The target is an anti-sigma factor antagonist from Lachnospiraceae: MEYQIQENCLTVFMPKEVDHYSSEKIKQDADKLIQKKHIKHMIFDFKNTDFMDSSGIGVIMGRYRLLSIIGGEIWAVHVSERLKKTLLMSGVGKYIHVCEEEEVR

The starting antibody Fv, numbered sequentially along each chain (H: marks heavy, L: light, and target residues have no prefix), is: VH: QVQLVQSGAEVKKPGASVKVSCKAFGYTSIIYYIHWVRQAPGQGLEWVGWIYFFKGGTNYAQKFQGRVTMTRDTSISTAYMELSRLRSDDTAVYYCARQDLSYDDLDIWGQGTMVTVSS VL: DIQMTQSPSSVSASVGDRVTIACRASESISTHLNWYQQRPGKAPQLLIYAASNLASGVPSRFSGSGSGTDFTLTINSLQPEDFATYYCQQLFGLTATFGGGTKLEIK

Computed backbone of the complex, before any changes:
């Protein structure tokens, strides 16, 4: 998995398929980085993602709960129309910022 | 292997406070949440709050805001829940339960601590 | 807060029966729904996590299903040891919420 840290923000470049296997790896890697670096905010970048099941929702919400302790925020960026529907139907839109492909800030 | 052991039963008068402990055994990590859940006699389960054991951050149910304090001591693997200004409807069994950071469930429960509030 | 509505509140059934218990969330919780079994005088135990996954050591006669707002626990071929109270519970956002419980009585 690819990651980028800039100041207190961790960007996770999500894989082509976000399933049980990739989700477990993402959780482990991200949580280690959050604990060892002074991470407050996260970006989940879906530019290269074709598919995500409910395990991907768990990745996002678990990191939201953890970062909420220190007032951190989470963005999902470069989200295709199909993935946007998946994210919003899951209910995560109440907790994280969901940005379409051209609205990253 | 991994278990949570809670402090013994408590009898308190209205207006007092109670502090219940929850000690973890056989666990090599401090990267988890401890949830507190209570159950009044003959009633269902009611969530009180959680503490992130590693950093000590907390989140409480609205009903308990201002009356509950959760703390922990990582050197002895123990979490605490203190409930103040007790009243008779606080009579319940208080459970601690673990949430591993990687999961969204409560996989290990303590045996419960009966707290009785009576005049 | 996400409210959890559990039904029925009690059920009486015979050994060998199939029992179905329902749980509804007031808003979407994806698959972040757990089921717990509580035997009289004991602490709750995790039965099913993430809506449909059996916890370690749980017999295959238990199954869970659902996503979003509507969830079901099913016990196939009820056994005497299944006499207990069952709770659903969400852990999706910052808080956890339990259903009101379903007491299963064996005739």
């Amino acid at each position: 998995m690819e990651y980028q840290i800039q100041e207190n923000c961790l960007t996770v470049f999500m894989p082509k398929e976000v399933d049980h296997y990739s989700s477990e790896k993402i959780k482990q890697d991200a949580d280690k980085l959050i604990q060892k670096k002074h991470i407050k905010h996260m970006i989940f970048d879906f530019k290269n993602t074709d598919f995500m099941d409910s395990s991907g929702i768990g990745v996002i919400m678990g990191r939201y709960r953890l970062l909420s302790i220190i007032g951190g925020e989470i963005w999902a960026v470069h989200v295709s129309e199909r993935l946007k529907k998946t994210l919003l139907m899951s209910g995560v839109g109440k907790y994280i910022h969901v940005c379409e492909e051209e609205e990253v800030r | 292997q991994v278990q949570l052991v809670q402090s013994g039963a408590e009898v308190k008068k209205p207006g007092a406070s109670v502090k219940v402990s929850c000690k973890a055994f056989g666990y090599t990590s401090i990267i988890y949440y401890i949830h507190w859940v209570r159950q009044a006699p003959g009633q269902g389960l009611e969530w009180v709050g959680w503490i992130y054991f590693f950093k000590g951050g907390t989140n409480y149910a609205q009903k308990f805001q201002g009356r509950v304090t959760m703390t922990r001591d990582t050197s002895i693997s123990t979490a605490y829940m203190e409930l103040s200004r007790l009243r008779s409807d606080d009579t319940a069994v208080y459970y601690c339960a673990r949430q591993d950071l990687s999961y969204d469930d409560l996989d290990i429960w303590g045996q419960g601590t009966m707290v009785t509030v009576s005049s | 807060d996400i409210q959890m509505t559990q039904s029925p509140s009690s059920v009486s059934a015979s050994v060998g029966d199939r029992v179905t218990i329902a749980c509804r969330a007031s808003e979407s919780i994806s698959t972040h729904l757990n089921w717990y079994q509580q035997r009289p005088g004991k602490a709750p135990q995790l039965l099913i996590y993430a809506a449909s996954n059996l916890a370690s050591g749980v017999p295959s006669r238990f199954s869970g299903s659902g996503s979003g707002t509507d969830f079901t626990l099913t016990i196939n071929s009820l056994q005497p040891e299944d006499f207990a109270t069952y709770y659903c519970q969400q852990l999706f956002g910052l808080t956890a919420t339990f259903g009101g419980g379903t007491k299963l009585e064996i005739k």

Every structure here, and every verdict on whether binding rises, falls or holds, is computed rather than measured.

Should L:L94N be considered a predicted gain-of-binding mutation?

Result: No, it is predicted to lose a great deal of binding. In the starting design, our template for now, L:Leu94 of CDR-L3 rests against Tyr64, Arg65 and Ser68 on a target helix. With asparagine there, the complex cannot be modelled reliably. Asparagine is close to leucine in size but polar, which suggests that this patch prefers a hydrophobic partner.

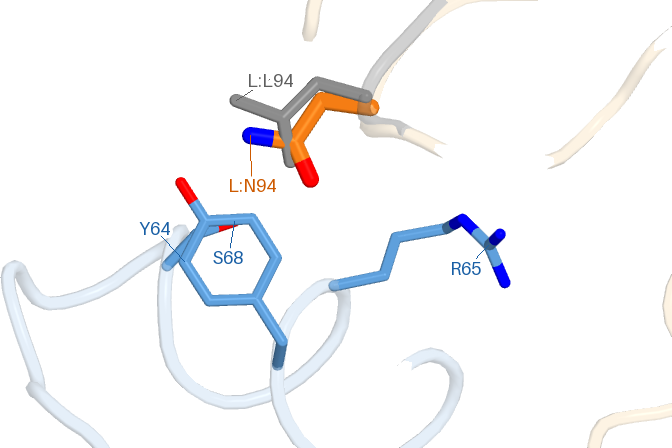
L:L94N overlaid on the template's pose near Tyr64, Arg65 and Ser68, with the old side chain gray, the new one orange and target residues blue. In every panel, a dashed line is a polar contact in that particular model; only those that persist from model to model count as bonds in the text.

Is the modelled interaction likely to be reinforced by H:Y52F with L:F92N?

Result: No, it is predicted to be badly undermined, and no dependable pose emerges. H:Tyr52 in CDR-H2 lies against Leu66 and Ile69. L:Phe92 in CDR-L3 nestles among Ile57, Met61, Gly91, Val92 and Tyr95, while its backbone hydrogen-bonds to Arg65. Taking a ring out of that greasy pocket looks costlier than trimming a hydroxyl from H:Tyr52, though this candidate cannot separate the two.

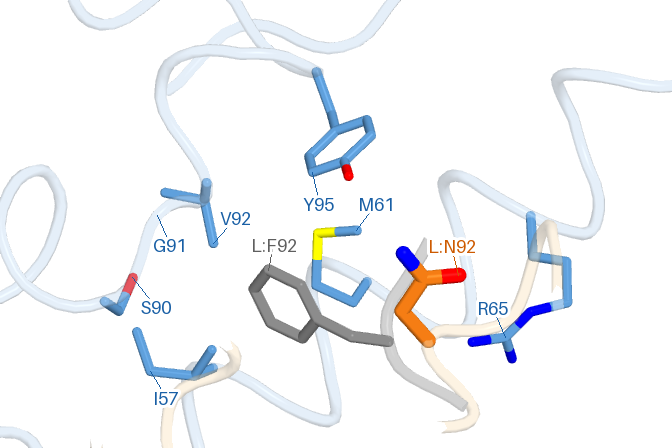
L:F92N overlaid on the template's pose, with Ile57, Met61, Val92 and Tyr95.

In what direction, if any, would H:Y33I plus L:L94N move predicted binding?

Result: Steeply downward. H:Tyr33 in CDR-H1 and L:Leu94 both lean on Arg65 in the template, and the candidate has no trustworthy placement. L:L94N is already damaging alone, so we learn little about trading the heavy-chain ring for a branched isoleucine.

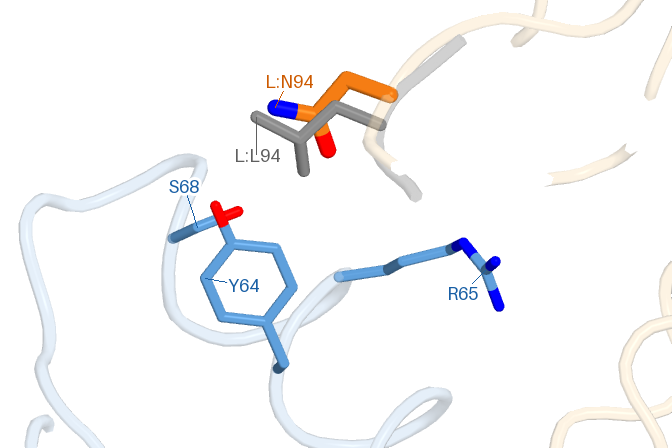
L:L94N beside Tyr64, Arg65 and Ser68.

Following H:G57D, L:F92V and L:G93E, how does the candidate compare with the template in computed binding?

Result: It is predicted to bind far worse, with no clear docking position. H:Gly57 in CDR-H2 only grazes Ile69, while L:Gly93 in CDR-L3 offers Arg65 a backbone hydrogen bond. Acidic side chains may crowd the places these glycines occupy, and valine probably fills less of the pocket than L:Phe92 does.

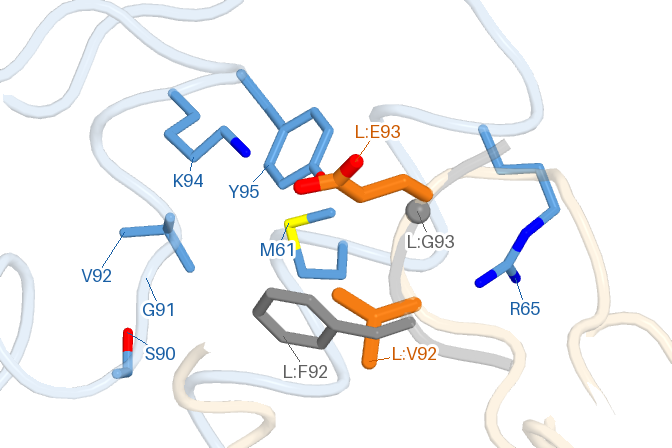
L:F92V and L:G93E superimposed on the template's pose, near Met61, Arg65 and Tyr95.

Can we expect L:H32Y to give the target a stronger partner than the template?

Result: Yes, a stronger partner is predicted. L:His32 in CDR-L1 merely brushes Ile57 and Gly58. Tyrosine packs against both and hydrogen-bonds to the backbone of Ser54 and Gly58. A glycine leaves a helix's backbone exposed, and the longer side chain appears to take advantage of that opening. This candidate becomes the template.

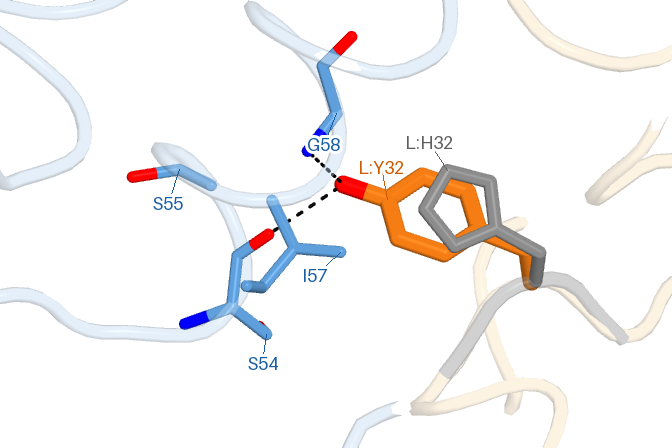
L:H32Y with Ser54, Ser55, Ile57 and Gly58.

What is the computed verdict on L:S28V, L:Y32I and L:F92T: a help, a hindrance or neither?

Result: A major hindrance to predicted binding. L:Ser28 in CDR-L1 hydrogen-bonds to the backbone of Met89 and Ser90, and valine has no hydroxyl to offer them. Isoleucine likewise cannot reproduce the hydrogen bonds of L:Tyr32, and threonine is a small, polar substitute for L:Phe92. Any of these could explain why the model finds no convincing fit.

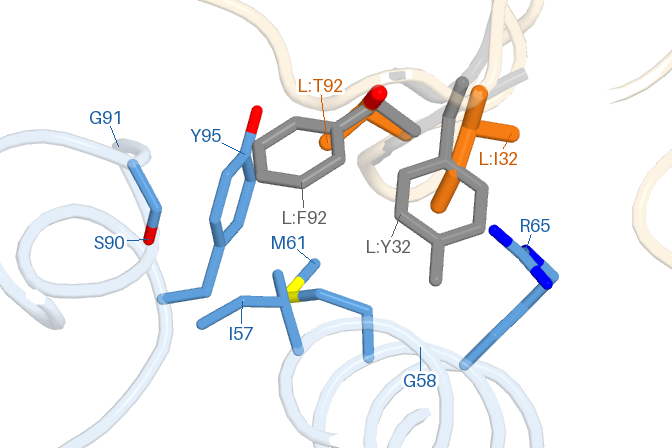
L:F92T and L:Y32I laid over the template's pose, with Ile57, Gly58, Met61 and Tyr95.

Does combining H:G57M with L:Y32E count as a predicted gain of binding?

Result: No, the predicted loss is large, and the binder's position becomes uncertain. Glutamate puts a negative charge where L:Tyr32 meets the backbone of Ser54 and Gly58, plausibly a poor match for carbonyl oxygens. Methionine also adds bulk near Ile69, so either mutation may be responsible.

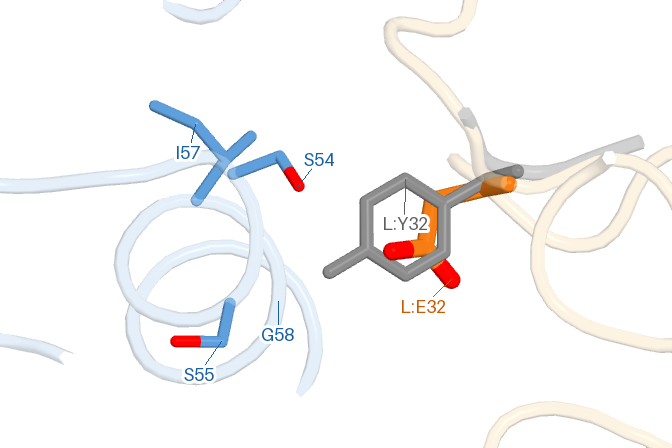
L:Y32E alongside Ser54, Ile57 and Gly58.

Are H:W50E, L:Y32R and L:F92Y likely to reinforce the modelled interaction?

Result: No, they are expected to weaken it severely. H:Trp50 in CDR-H2 spreads its ring over Arg65 and Ile69. Glutamate could in principle pair with Arg65, but gives up that broad surface. Meanwhile, arginine brings charge to the Gly58 patch, and tyrosine adds a hydroxyl to the hydrophobic pocket. There is no reliable structure to show which matters most.

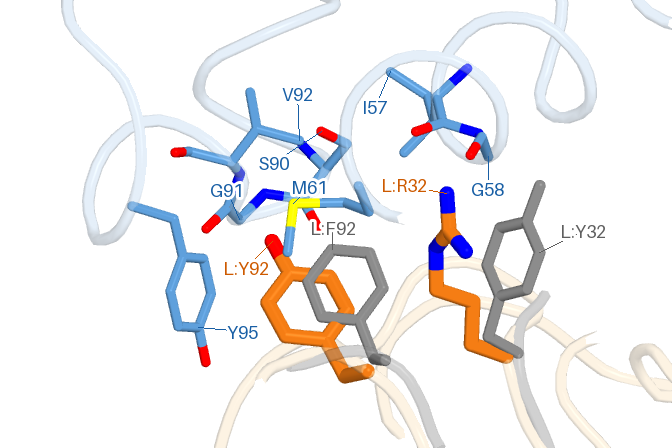
L:F92Y and L:Y32R overlaid on the template's pose, near Ile57, Gly58, Met61 and Tyr95.

Which way, if at all, would L:G93M shift predicted binding?

Result: Sharply downward. This mutation alone leaves the complex without a credible pose. L:Gly93 belongs to a stretch of CDR-L3 whose backbone hydrogen-bonds to Arg65. There may be no room for methionine so close to the target, or the loop may need a backbone shape that glycine adopts more easily.

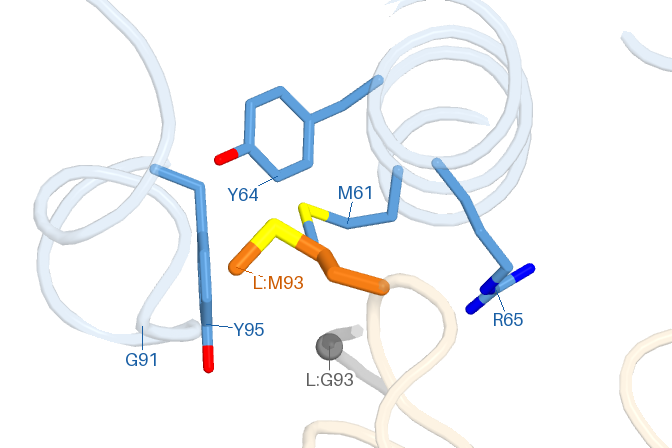
L:G93M placed on the template's pose, with Met61, Tyr64, Arg65 and Tyr95.

After H:I30T and H:F54D, how does computed binding compare with the template's?

Result: The candidate is predicted to bind better. Neither isoleucine nor threonine at H:30 in CDR-H1 keeps in contact with the target. H:Phe54 in CDR-H2 also has no lasting contact in this template, and its aspartate replacement only skims Gln35, while H:Ile31 loses its packing against Gln35. The contacts do not explain the gain, although polar residues generally suit exposed positions. Both mutations join the template.

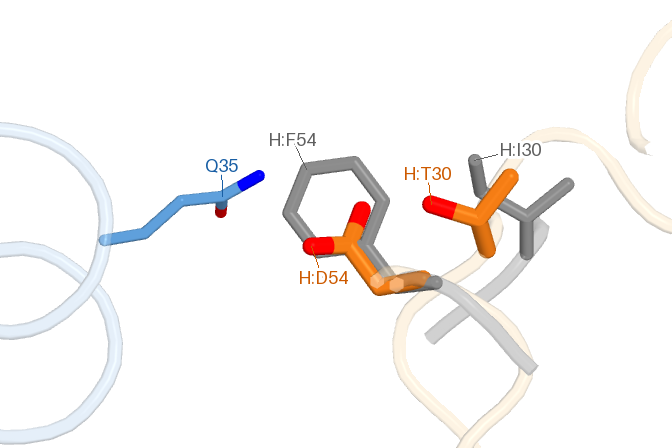
H:F54D and H:I30T shown with Gln35.

Would L:Y32H with L:F92M be expected to make a stronger partner for the target?

Result: No, a much weaker one is predicted, with no settled pose. Histidine reverses the earlier favorable mutation beside Gly58. Methionine keeps L:92 hydrophobic, but its flexible chain may be a poor stand-in for a flat ring against Ile57, Met61, Gly91 and Tyr95.

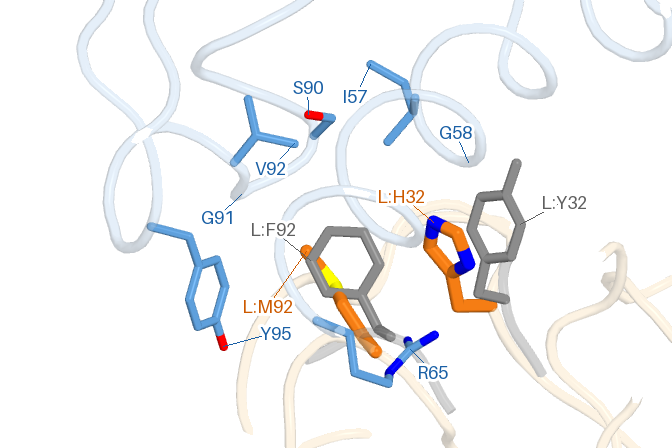
L:F92M and L:Y32H superimposed on the template's pose, with Ile57, Gly58, Gly91 and Tyr95.

Is L:F92N by itself a help, a hindrance or neither for predicted binding?

Result: A serious hindrance, by prediction. The binder can no longer be placed with confidence, and this time the effect belongs to L:92 alone. Asparagine retains the backbone that bonds to Arg65, so the likelier cause is a small amide replacing the ring that fills the pocket between Met61 and Tyr95.

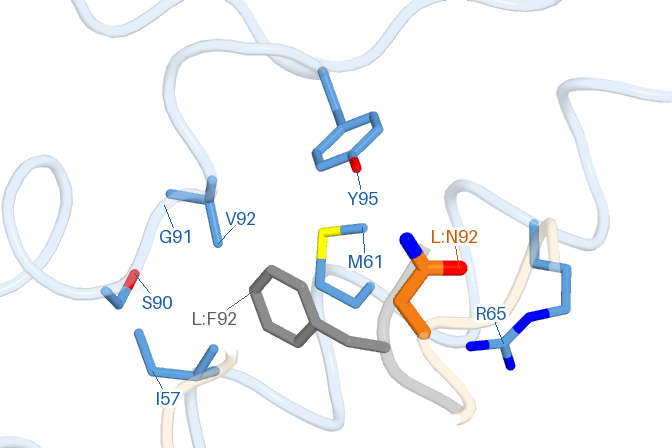
L:F92N laid over the template's pose, among Ile57, Met61, Arg65 and Tyr95.

Should we expect a gain of binding from L:Y32G, L:L91E and L:F92M together?

Result: No, a heavy loss is predicted. L:Leu91 in CDR-L3 holds Arg65 through both packing and a backbone hydrogen bond. Glutamate offers a complementary charge, yet the candidate yields no dependable complex. Glycine removes the side chain facing Gly58 and methionine replaces the pocket's ring, so the blame cannot be assigned to one mutation.

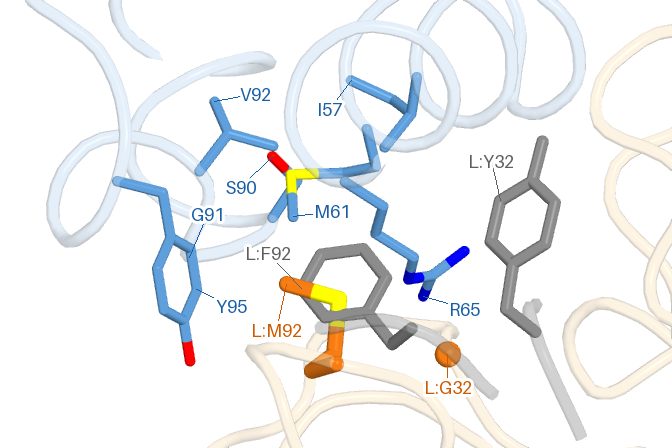
L:F92M and L:Y32G near Ile57, Met61, Arg65 and Tyr95.

Is the modelled interaction likely to be strengthened by H:L101N, L:E27D and L:Y32Q?

Result: Yes, it is predicted to be strengthened. In CDR-H3, H:Asn101 keeps the backbone hydrogen bond to Arg63 but drops leucine's packing against Asp31 and Leu66. In CDR-L1, the shorter L:Asp27 preserves the salt bridge to Lys94. L:Gln32 gives up tyrosine's hydrogen bonds and packing, making only light contact with Gly58 and Met61.

Elsewhere, H:Ile31 regains its contact with Gln35, and L:Leu94 settles against Ser68. A small shift in fit may compensate for the losses, but the contacts give no clear account of the gain. Evidently tyrosine at L:32 is dispensable in this combination. All three mutations enter the template.

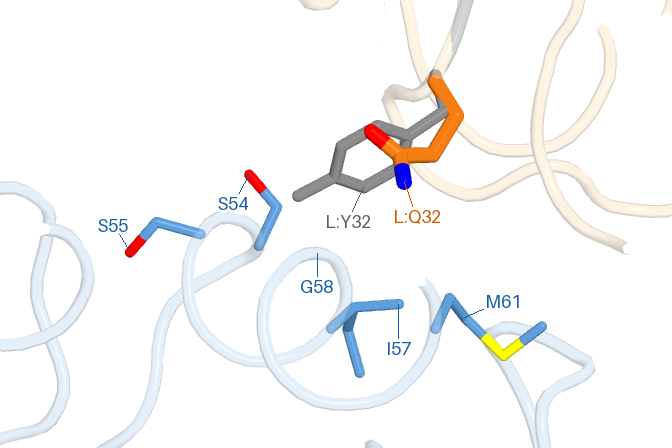
L:Y32Q with Ser54, Ile57, Gly58 and Met61.

In what direction, if any, do H:D54T, H:N101R and L:S28Q take predicted binding?

Result: Far downward, leaving no reliable pose. In this template, H:Asp54 hydrogen-bonds to Gln35, a link that threonine might not keep. Arginine at H:101 brings positive charge near Arg63, and glutamine may be too long to replace L:Ser28 against the backbone of Met89 and Ser90.

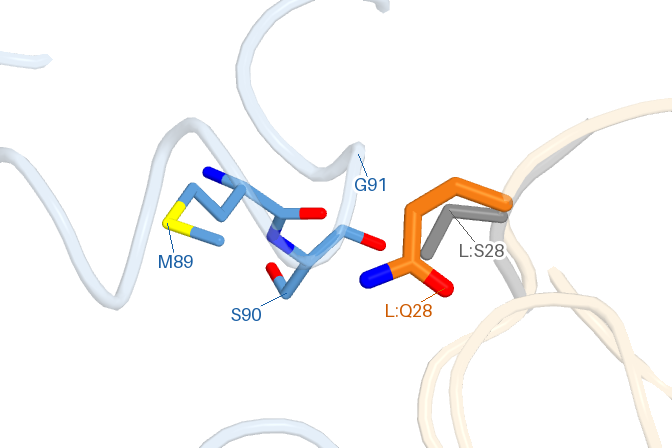
L:S28Q overlaid on the template's pose beside Met89, Ser90 and Gly91.

With H:N101W, H:D104Y and L:T31E, how does the candidate's computed binding compare with the template's?

Result: It is predicted to bind much worse. H:Asp104 in CDR-H3 forms a salt bridge with Arg65 that neutral tyrosine cannot supply. Tryptophan adds considerable bulk near Arg63, and glutamate replaces the compact L:Thr31 of CDR-L1, which touches and hydrogen-bonds to Ser54. The lost charge pair is a reasonable suspect, but the modelled complex is too uncertain to say.

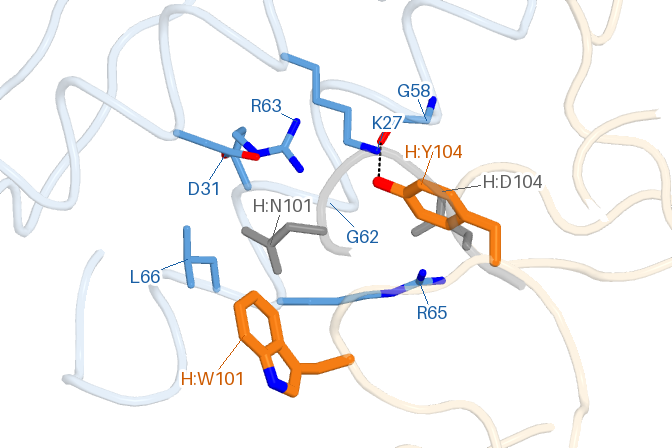
H:D104Y and H:N101W with Asp31, Arg63, Arg65 and Leu66.

Do H:I31T and H:W50R give the target a stronger predicted partner than the template?

Result: No, the predicted partner is far weaker. H:Thr31 in CDR-H1 scarcely reaches Gln35, where isoleucine sits snugly. H:Arg50 replaces tryptophan's packing against Arg65 and Ile69 with a positive charge close to Arg65. H:Tyr33 and L:Leu91 also lose their packing against Arg65, and L:Phe92 slips off Ile57. Charge repulsion plausibly unsettles the wider interface, though the two mutations are only tested together.

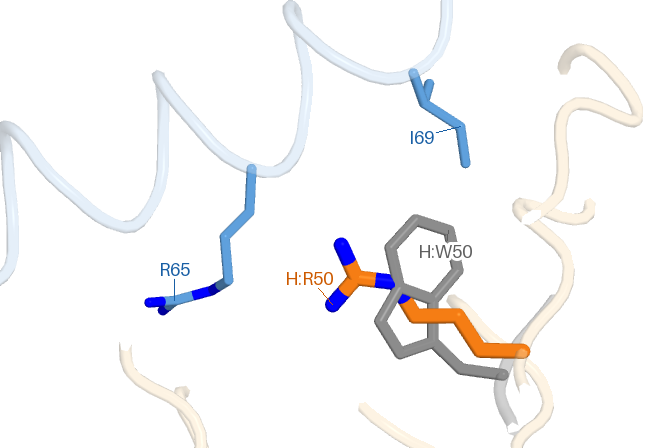
H:W50R next to Arg65 and Ile69.

What is the verdict on H:G57L, L:S30K and L:T31E: a predicted help, a hindrance or neither?

Result: A large predicted hindrance, with no well-defined complex. In CDR-L1, the small L:Ser30 and L:Thr31 fit closely against Ile57 and Ser54, respectively, where long charged side chains may be hard to accommodate. Leucine could also crowd Ile69, which H:Gly57 only just reaches.

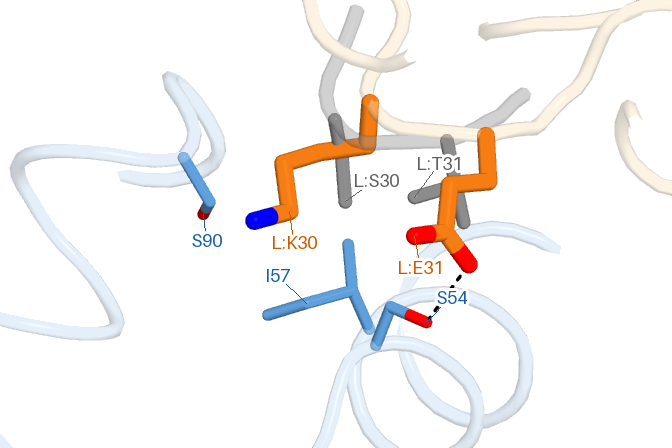
L:S30K and L:T31E with Ser54, Ile57 and Ser90.

The best design overall carries H:I30T, H:F54D, H:L101N, L:E27D and L:H32Q, the last by way of tyrosine. It is predicted to bind far better than the start, and its interface is modelled with confidence.

Its sequence is: VH: QVQLVQSGAEVKKPGASVKVSCKAFGYTSTIYYIHWVRQAPGQGLEWVGWIYFDKGGTNYAQKFQGRVTMTRDTSISTAYMELSRLRSDDTAVYYCARQDNSYDDLDIWGQGTMVTVSS VL: DIQMTQSPSSVSASVGDRVTIACRASDSISTQLNWYQQRPGKAPQLLIYAASNLASGVPSRFSGSGSGTDFTLTINSLQPEDFATYYCQQLFGLTATFGGGTKLEIK

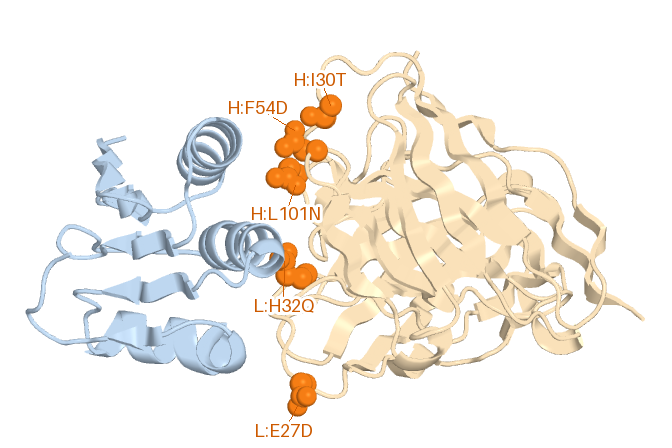
The whole final complex, with the target pale blue, the binder pale orange and side chains that differ from the start as orange spheres.

The predictions favor a binder built around Arg65. H:Tyr33 and H:Trp50 give it aromatic surfaces, L:Leu91 and L:Leu94 add aliphatic packing, H:Asp104 supplies the opposite charge, and the backbone from L:Leu91 to L:Gly93 provides hydrogen bonds. The firmest evidence comes from single mutations in CDR-L3, which favor keeping phenylalanine in the hydrophobic pocket at L:92, glycine at L:93 and a nonpolar leucine at L:94.

Around that core, the favored design keeps H:Tyr52 against Leu66 and Ile69, an acid at L:27 for Lys94, and small hydroxyl-bearing residues at L:28, L:30 and L:31. There is more latitude at L:32, where tyrosine beats histidine and glutamine does well in combination. Aspartate at H:54 and asparagine at H:101 are likewise supported only alongside other mutations.

The predictions argue against small polar replacements in the hydrophobic CDR-L3 contacts and against bulk at L:93. More tentatively, because the mutations come in groups, they also disfavor positive charge beside Arg65, removing its salt bridge, and long charged side chains where CDR-L1 meets Ser54, Ile57 and Gly58.